Interviewer: The target is a DUF4296 domain-containing protein from Rhodocytophaga: MKKIVIISFLFLLSCGEPDNKPEGLLSKEQMINILTDIHIAEAKANRSQLRSYDSIQVYYKSLEKDVFKKYKVDTTVYKQSYTYYLEHMEVMDEIYTAVVDTLNMREGFSRIE

The starting nanobody, numbered sequentially: QVQLQESGGGLVQAGGSLRLSCAASGRTSSISVMGWFRQAPGKEREFVAAILLAVGETNYADSVKGRFTISRDNAKNTVYLQMNSLKPEDTAVYYCAAAERYRGRDNFDYWGQGTQVTVSS

Co-folded model of the target and the binder:
């Protein structure tokens, strides 16, 4: 299940335990938009016809970079925001519910799930 | 629990414009998506457009892309349908709809009473 791998990968990037709200915390709307496009990027890289795991990872990293550039977000701020929301599971559930709904509304993503 | 009230329908000449409004009331914090459907006489109700209230993501039926724009005003719990370049085939009763989750064009939970749009040639 590709979604399980994606979730596990993001979880592994969340090292440490922040004890309060980080400076510049991304809004729920910002997180929903970024996570939606990250899911699309991961699906696109995984469905590529590249021949090796390393080639797929390089391609994914280029797509990921484009997502953060699109939203003009520092990856450090994104990672800190993600970690914060992981510790506030009710808000994180709202974010991921909206991500799923956004992906479903874009029609073209429904076949990737 | 959620009531939807459409307004803005009427008679307009082909090529003209109309703006529909839909105000939501009641337990509006539970809805995440609002949209528009339409039903012409003798035809099945069809999807027109939808918008996610949290992020403003939109989806349009192919027949209205480029001519209709859905928008939201979350402070007023209201969505709008701006209809431009209207054609006689756009003549229908337009229904506002809402859902607690977006699970596709066929999964809306709450419905308004409808507003008539008539496009004359």
């Amino acid at each position: 299940m590709k979604k399980i791998v994606i979730i596990s990968f993001l979880f592994l990037l969340s090292c440490g335990e922040p004890d309060n709200k980080p400076e510049g915390l991304l809004s729920k709307e910002q997180m929903i938009n970024i996570l939606t496009d990250i899911h699309i990027a991961e699906a696109k890289a995984n469905r590529s016809q590249l021949r090796s795991y390393d080639s797929i990872q390089v391609y994914y990293k280029s797509l990921e970079k484009d997502v953060f550039k699109k939203y003009k977000v520092d990856t450090t701020v994104y990672k800190q925001s993600y970690t914060y929301y992981l510790e506030h599971m009710e808000v994180m559930d709202e974010i991921y519910t909206a991500v799923v709904d956004t992906l479903n509304m874009r029609e073209g993503f429904s076949r990737i799930e | 629990q959620v009531q939807l009230q459409e307004s803005g329908g009427g008679l307009v000449q082909a090529g003209g414009s109309l703006r529909l409004s839909c105000a939501a009331s009641g337990r509006t914090s539970s809805i995440s998506v609002m949209g528009w459907f339409r039903q012409a006489p003798g035809k099945e109700r069809e999807f027109v457009a939808a918008i996610l209230l949290a992020v403003g993501e939109t989806n349009y039926a192919d027949s209205v892309k480029g001519r209709f724009t859905i928008s939201r005003d979350n402070a007023k719990n209201t969505v709008y349908l701006q209809m431009n370049s209207l054609k006689p085939e756009d003549t229908a009763v337009y229904y506002c709809a809402a859902a607690e989750r977006y699970r596709g064009r066929d999964n809306f939970d709450y419905w308004g009473q409808g507003t008539q749009v008539t496009v004359s040639s």

Designer: All structures and outcomes here are computed, with no measurements behind them.

Interviewer: Binder Leu53 to Arg, Glu100 to Arg and Gly104 to Ser: good idea or bad?

Designer: Good idea: predicted affinity rises, and all three carry forward. None makes a firm contact, though Arg100 grazes target Asp101. The gain may be indirect, since binder Ser32 and the Tyr102 backbone gain hydrogen bonds to target Asp101 and Asn104, respectively.

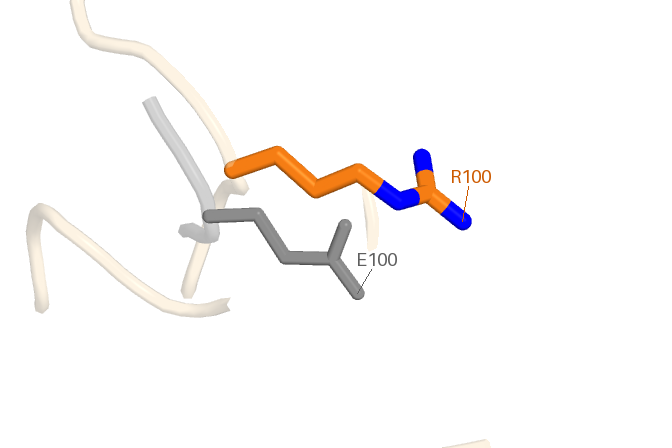
Glu100 to Arg, with the old side chain gray and the new orange; target residues, blue in these close-ups, are too distant to appear. Dashes in these pictures mark polar contacts in a single prediction; the description keeps to bonds found in a majority of the models.

Interviewer: How would reverting Arg53 to Leu and Arg100 to Glu change engagement?

Designer: Predicted engagement is about unchanged, so the arginines stay. Binder Ser32 loses its hydrogen bond at little apparent cost. That points to Ser104 as the source of the earlier gain, though no contact of its own explains it.

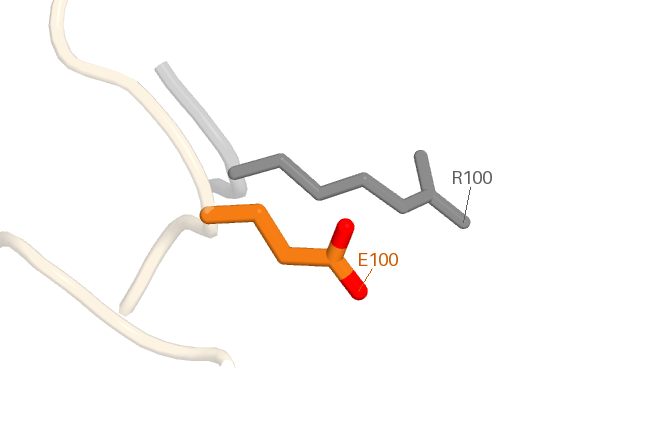
Arg100 to Glu, with no target residue close enough to draw.

Interviewer: Do Asn59 to Ser and Tyr102 to Asn make a weaker binder?

Designer: Yes, far weaker in the prediction. Ser59 loses a hydrogen bond to the target's Met105 backbone. Tyr102 lies against target Asp101, Asn104 and Met105, whereas the smaller Asn reaches only Phe109, and the binder shifts. Losing that broad ring probably matters.

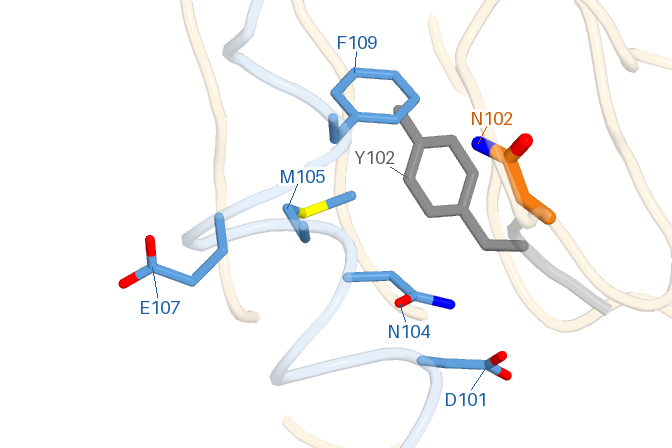
Tyr102 to Asn, with target Asp101, Asn104, Met105 and Phe109.

Interviewer: Would Val33 to Asn with Tyr102 to Ser bind better or worse than the best design so far?

Designer: Far worse, by prediction, with no reliable placement on the target. Val33 only brushes target Met105, so I suspect the missing ring, but the two substitutions aren't separated.

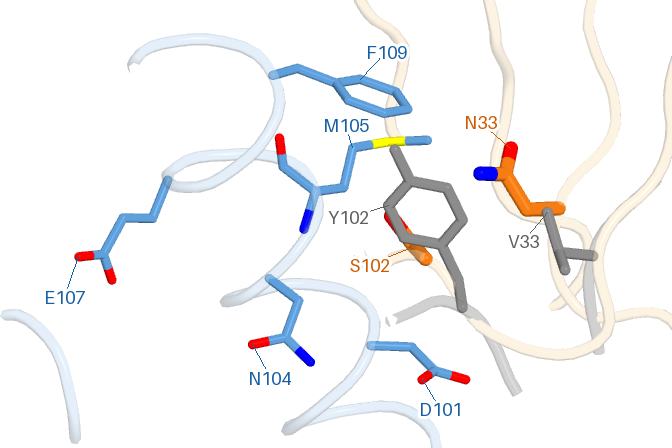
Tyr102 to Ser and Val33 to Asn, with target Asp101, Asn104 and Met105.

Interviewer: Are Ala54 to Leu and Gly56 to Asp a good idea?

Designer: Yes, modelled affinity rises, and both are kept. Ala54 hardly reaches the target, while Leu rests against its Ile32, Glu94 and Ala98, and binder Arg53 gains a salt bridge to that glutamate. These gains seem to outweigh placing Asp56 near the like-charged target Glu29 and losing the salt bridges from binder Arg101 and Arg105.

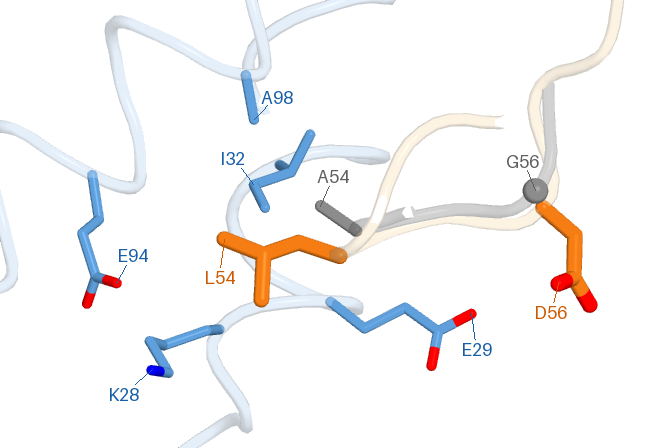
Ala54 to Leu and Gly56 to Asp, with target Glu29, Ile32, Glu94 and Ala98.

Interviewer: What do Leu54 to Trp and Tyr102 to Trp do to engagement?

Designer: They sharply weaken predicted engagement. Trp54 leaves target Glu94 and Ala98 for Lys28, and binder Arg53's salt bridge breaks. Trp102 keeps its packing but loses the backbone hydrogen bond to target Asn104. Either ring may be too bulky.

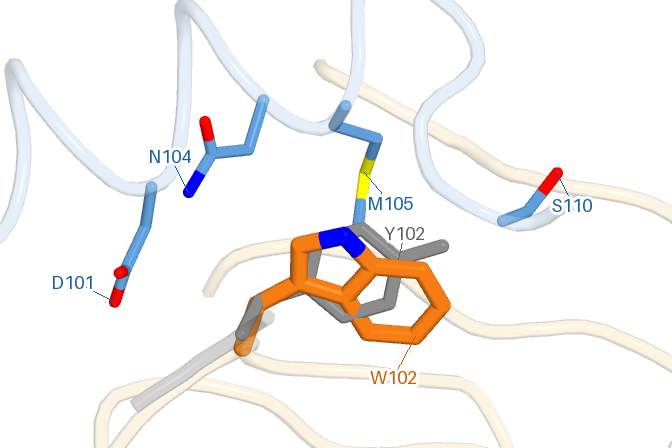
Tyr102 to Trp, with target Asp101, Asn104 and Met105.

Interviewer: Might Ser32 to Glu, Leu52 to Phe and Glu57 to Arg weaken the binder?

Designer: Yes, predicted binding falls greatly, leaving no trustworthy pose. Ser32's partner is target Asp101 and Glu57's is target Arg106, so both replacements could meet like charges. Phe may also crowd Leu52's place against target Asp101, Thr102 and Met105.

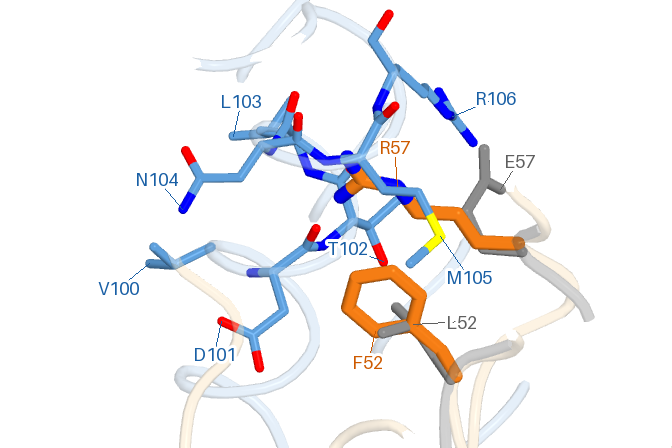
Glu57 to Arg and Leu52 to Phe, overlaid on the earlier pose, with target Asp101, Thr102, Met105 and Arg106.

Interviewer: Leu54 to Arg with Val55 to Pro: better or worse?

Designer: Much worse in the model, which finds no dependable arrangement. Both original side chains cover target Ile32. Arginine plausibly suits that greasy surface poorly, and proline may distort the loop.

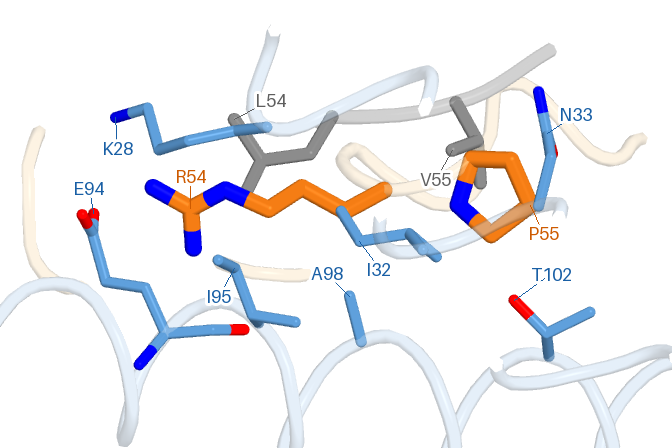
Leu54 to Arg and Val55 to Pro, overlaid on the earlier pose, with target Ile32, Glu94 and Ala98.

Interviewer: Glu57 to Thr and Arg101 to Leu: good or bad for binding?

Designer: Bad: predicted binding drops steeply. Thr57 still touches target Thr102 and Met105 but loses Arg106, salt bridge included. Leu101 only skims target Thr97, where the arginine packs. The lost charge pair is my main suspect.

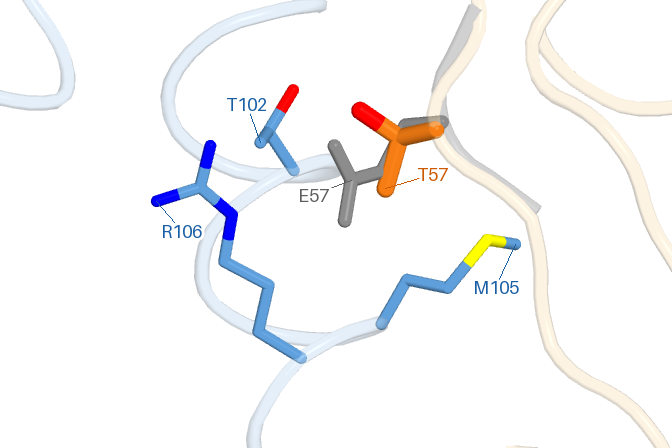
Glu57 to Thr, with target Thr102, Met105 and Arg106.

Interviewer: How would Ser32 to Ala and Leu52 to Ser affect engagement?

Designer: They weaken it in the prediction. Ala32 cannot hydrogen-bond to target Asp101, and Ser52 gives up leucine's packing, merely grazing target Met105. Binder Arg53 and Arg72 also lose their salt bridges, and new packing elsewhere apparently doesn't compensate.

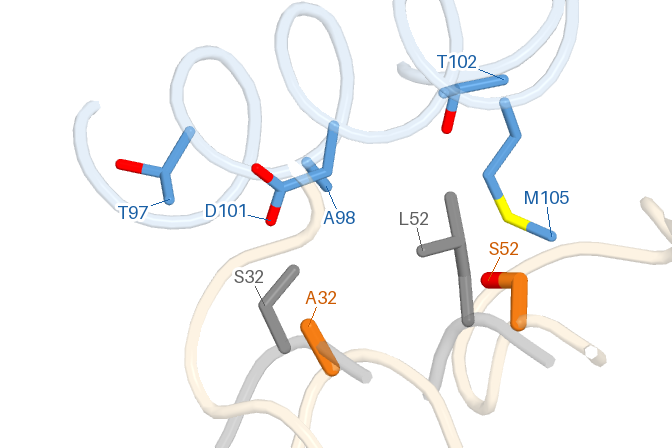
Leu52 to Ser and Ser32 to Ala, with target Asp101, Thr102 and Met105.

Interviewer: Is a variant with Arg53 to Leu, Leu54 to Ala and Tyr102 to Phe weaker?

Designer: Yes, it's predicted to be far weaker. Phe102 keeps most of tyrosine's contacts, but Leu53 cannot pair with target Glu94, and Ala54 scarcely reaches target Ile32 and Ala98. The binder shifts, and its Arg72 parts from target Glu29. Much of the damage may therefore come from positions 53 and 54.

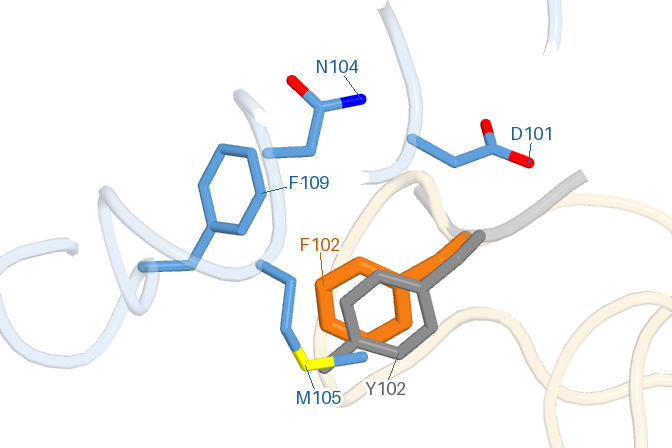
Tyr102 to Phe, with target Asp101, Asn104, Met105 and Phe109.

Interviewer: Would Arg105 to Leu with Phe108 to Trp beat the best design so far?

Designer: Yes, predicted binding is better, and both carry forward. Arg105 has no steady partner by now, whereas Leu settles against target Phe109, which binder Tyr102 also reaches. Covering that hydrophobic ring probably helps. Position 108 makes no lasting contact either way, so its share is unclear.

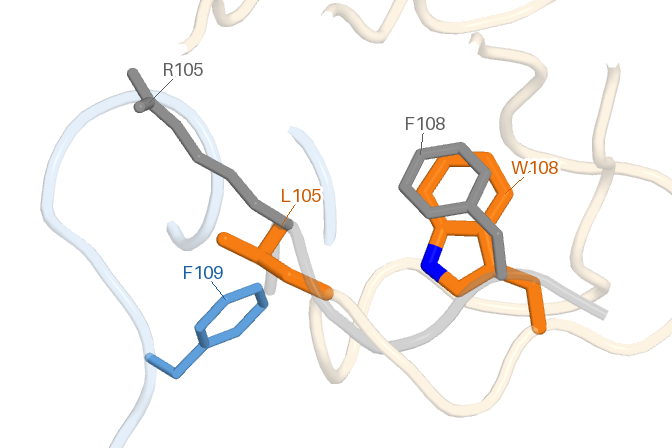
Arg105 to Leu and Phe108 to Trp, with target Phe109.

Interviewer: Arg53 to Met and Tyr102 to Arg: good idea or bad?

Designer: Bad, with a large drop in modelled binding. Neutral Met53 loses the bridge to target Glu94. Arg102 abandons tyrosine's packing and backbone hydrogen bonds to pair with target Asp93, and the binder moves. One new salt bridge seems a poor trade.

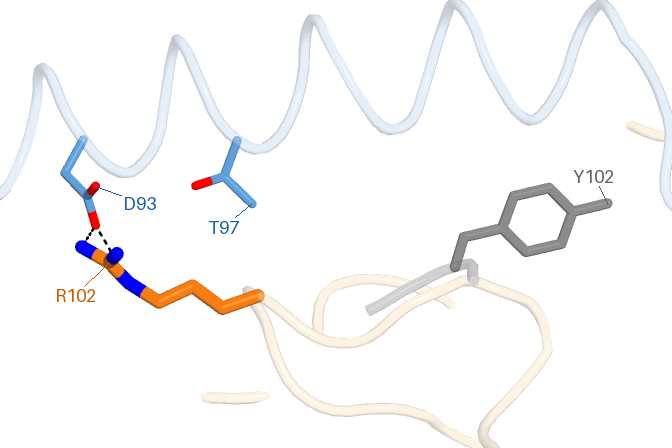
Tyr102 to Arg, with the old binder overlaid on the new pose, beside target Asp93 and Thr97.

Interviewer: How does engagement change with Leu52 to Phe, Arg101 to Glu and Ser104 to Tyr?

Designer: It's predicted to weaken greatly, with no credible pose. Phe52 again may not fit, Glu101 could repel target Asp101, and Tyr104 adds bulk where serine just brushes target Phe109. Any of them could be responsible.

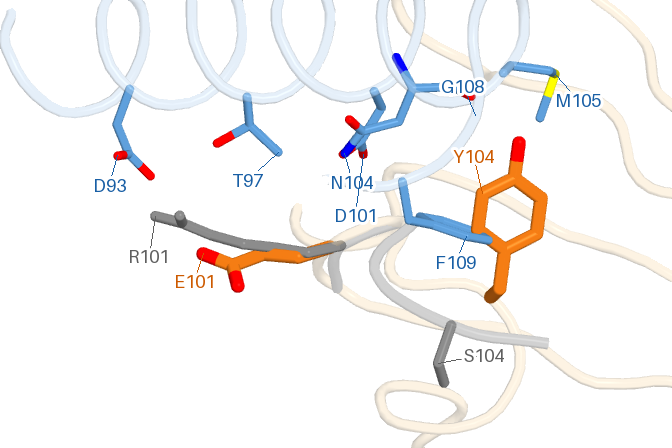
Arg101 to Glu and Ser104 to Tyr, overlaid on the earlier pose, with target Thr97, Asp101 and Phe109.

Interviewer: Would Val33 to Trp and Leu105 to Trp make it weaker?

Designer: Yes, far weaker, says the prediction. Both add contact: Trp33 with target Asp101 and Met105, and Trp105 with target Gly108 and Ile112 as well as Phe109. But binder Tyr102 loses its hold on target Asp101 and Asn104, suggesting that the extra bulk displaces more valuable contacts.

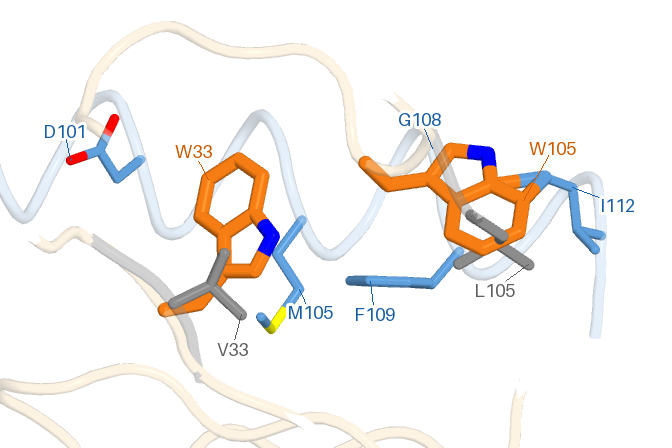
Leu105 to Trp and Val33 to Trp, with the old binder overlaid on the new pose, beside target Asp101, Met105, Phe109 and Ile112.

Interviewer: Arg53 to Tyr with Asp56 to Asn: better or worse?

Designer: Worse, as modelled. Asn56 removes the like charge near target Glu29, but Tyr53 loses the salt bridge to target Glu94 and finds no steady replacement. That bridge seems to matter more, although Arg53 appears dispensable before Leu54 and Asp56 arrive.

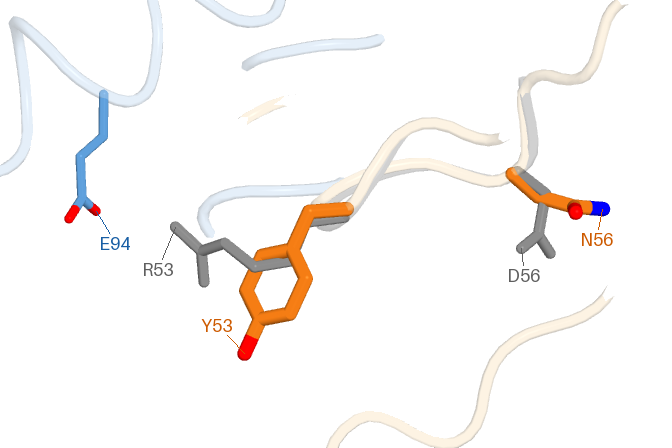
Asp56 to Asn and Arg53 to Tyr, with target Glu94.

Interviewer: Which design comes out best overall?

Designer: The one carrying Arg53, Leu54, Asp56, Arg100, Ser104, Leu105 and Trp108. It's predicted to bind far better than the start, with a confidently modelled interface: QVQLQESGGGLVQAGGSLRLSCAASGRTSSISVMGWFRQAPGKEREFVAAILRLVDETNYADSVKGRFTISRDNAKNTVYLQMNSLKPEDTAVYYCAAARRYRSLDNWDYWGQGTQVTVSS

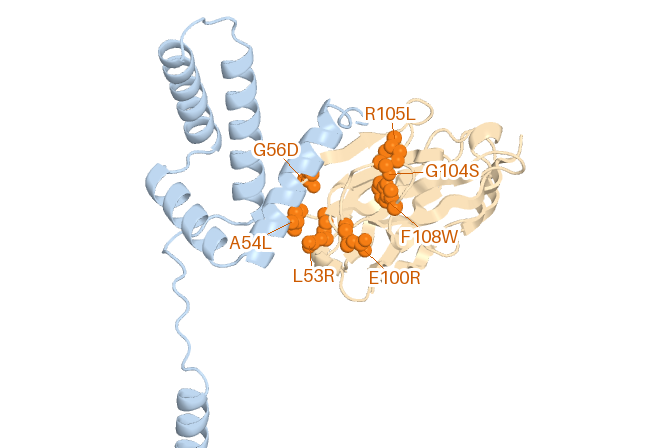
The final complex, with the target pale blue, the binder pale orange and the substituted side chains as orange spheres.

Interviewer: What does this target want from a binder?

Designer: The predictions favor medium-sized hydrophobic side chains against its mostly helical surface: binder Leu52 on target Asp101, Thr102 and Met105, Leu54 and Val55 on target Ile32, and Leu105 on target Phe109. Binder Tyr102 appears central, packing across the target's Asp101, Asn104, Met105 and Phe109 while its backbone supplies hydrogen bonds.

They also favor complementary charges, with binder Arg53, Glu57 and Arg72 facing target Glu94, Arg106 and Glu29, respectively, and small polar serines at binder positions 32 and 104.

Since the substitutions come in groups, individual roles remain inferences. Still, the predictions argue against shrinking binder Leu52, Leu54 or Tyr102, breaking those salt bridges, putting acids near target Asp101, or crowding the interface with larger rings.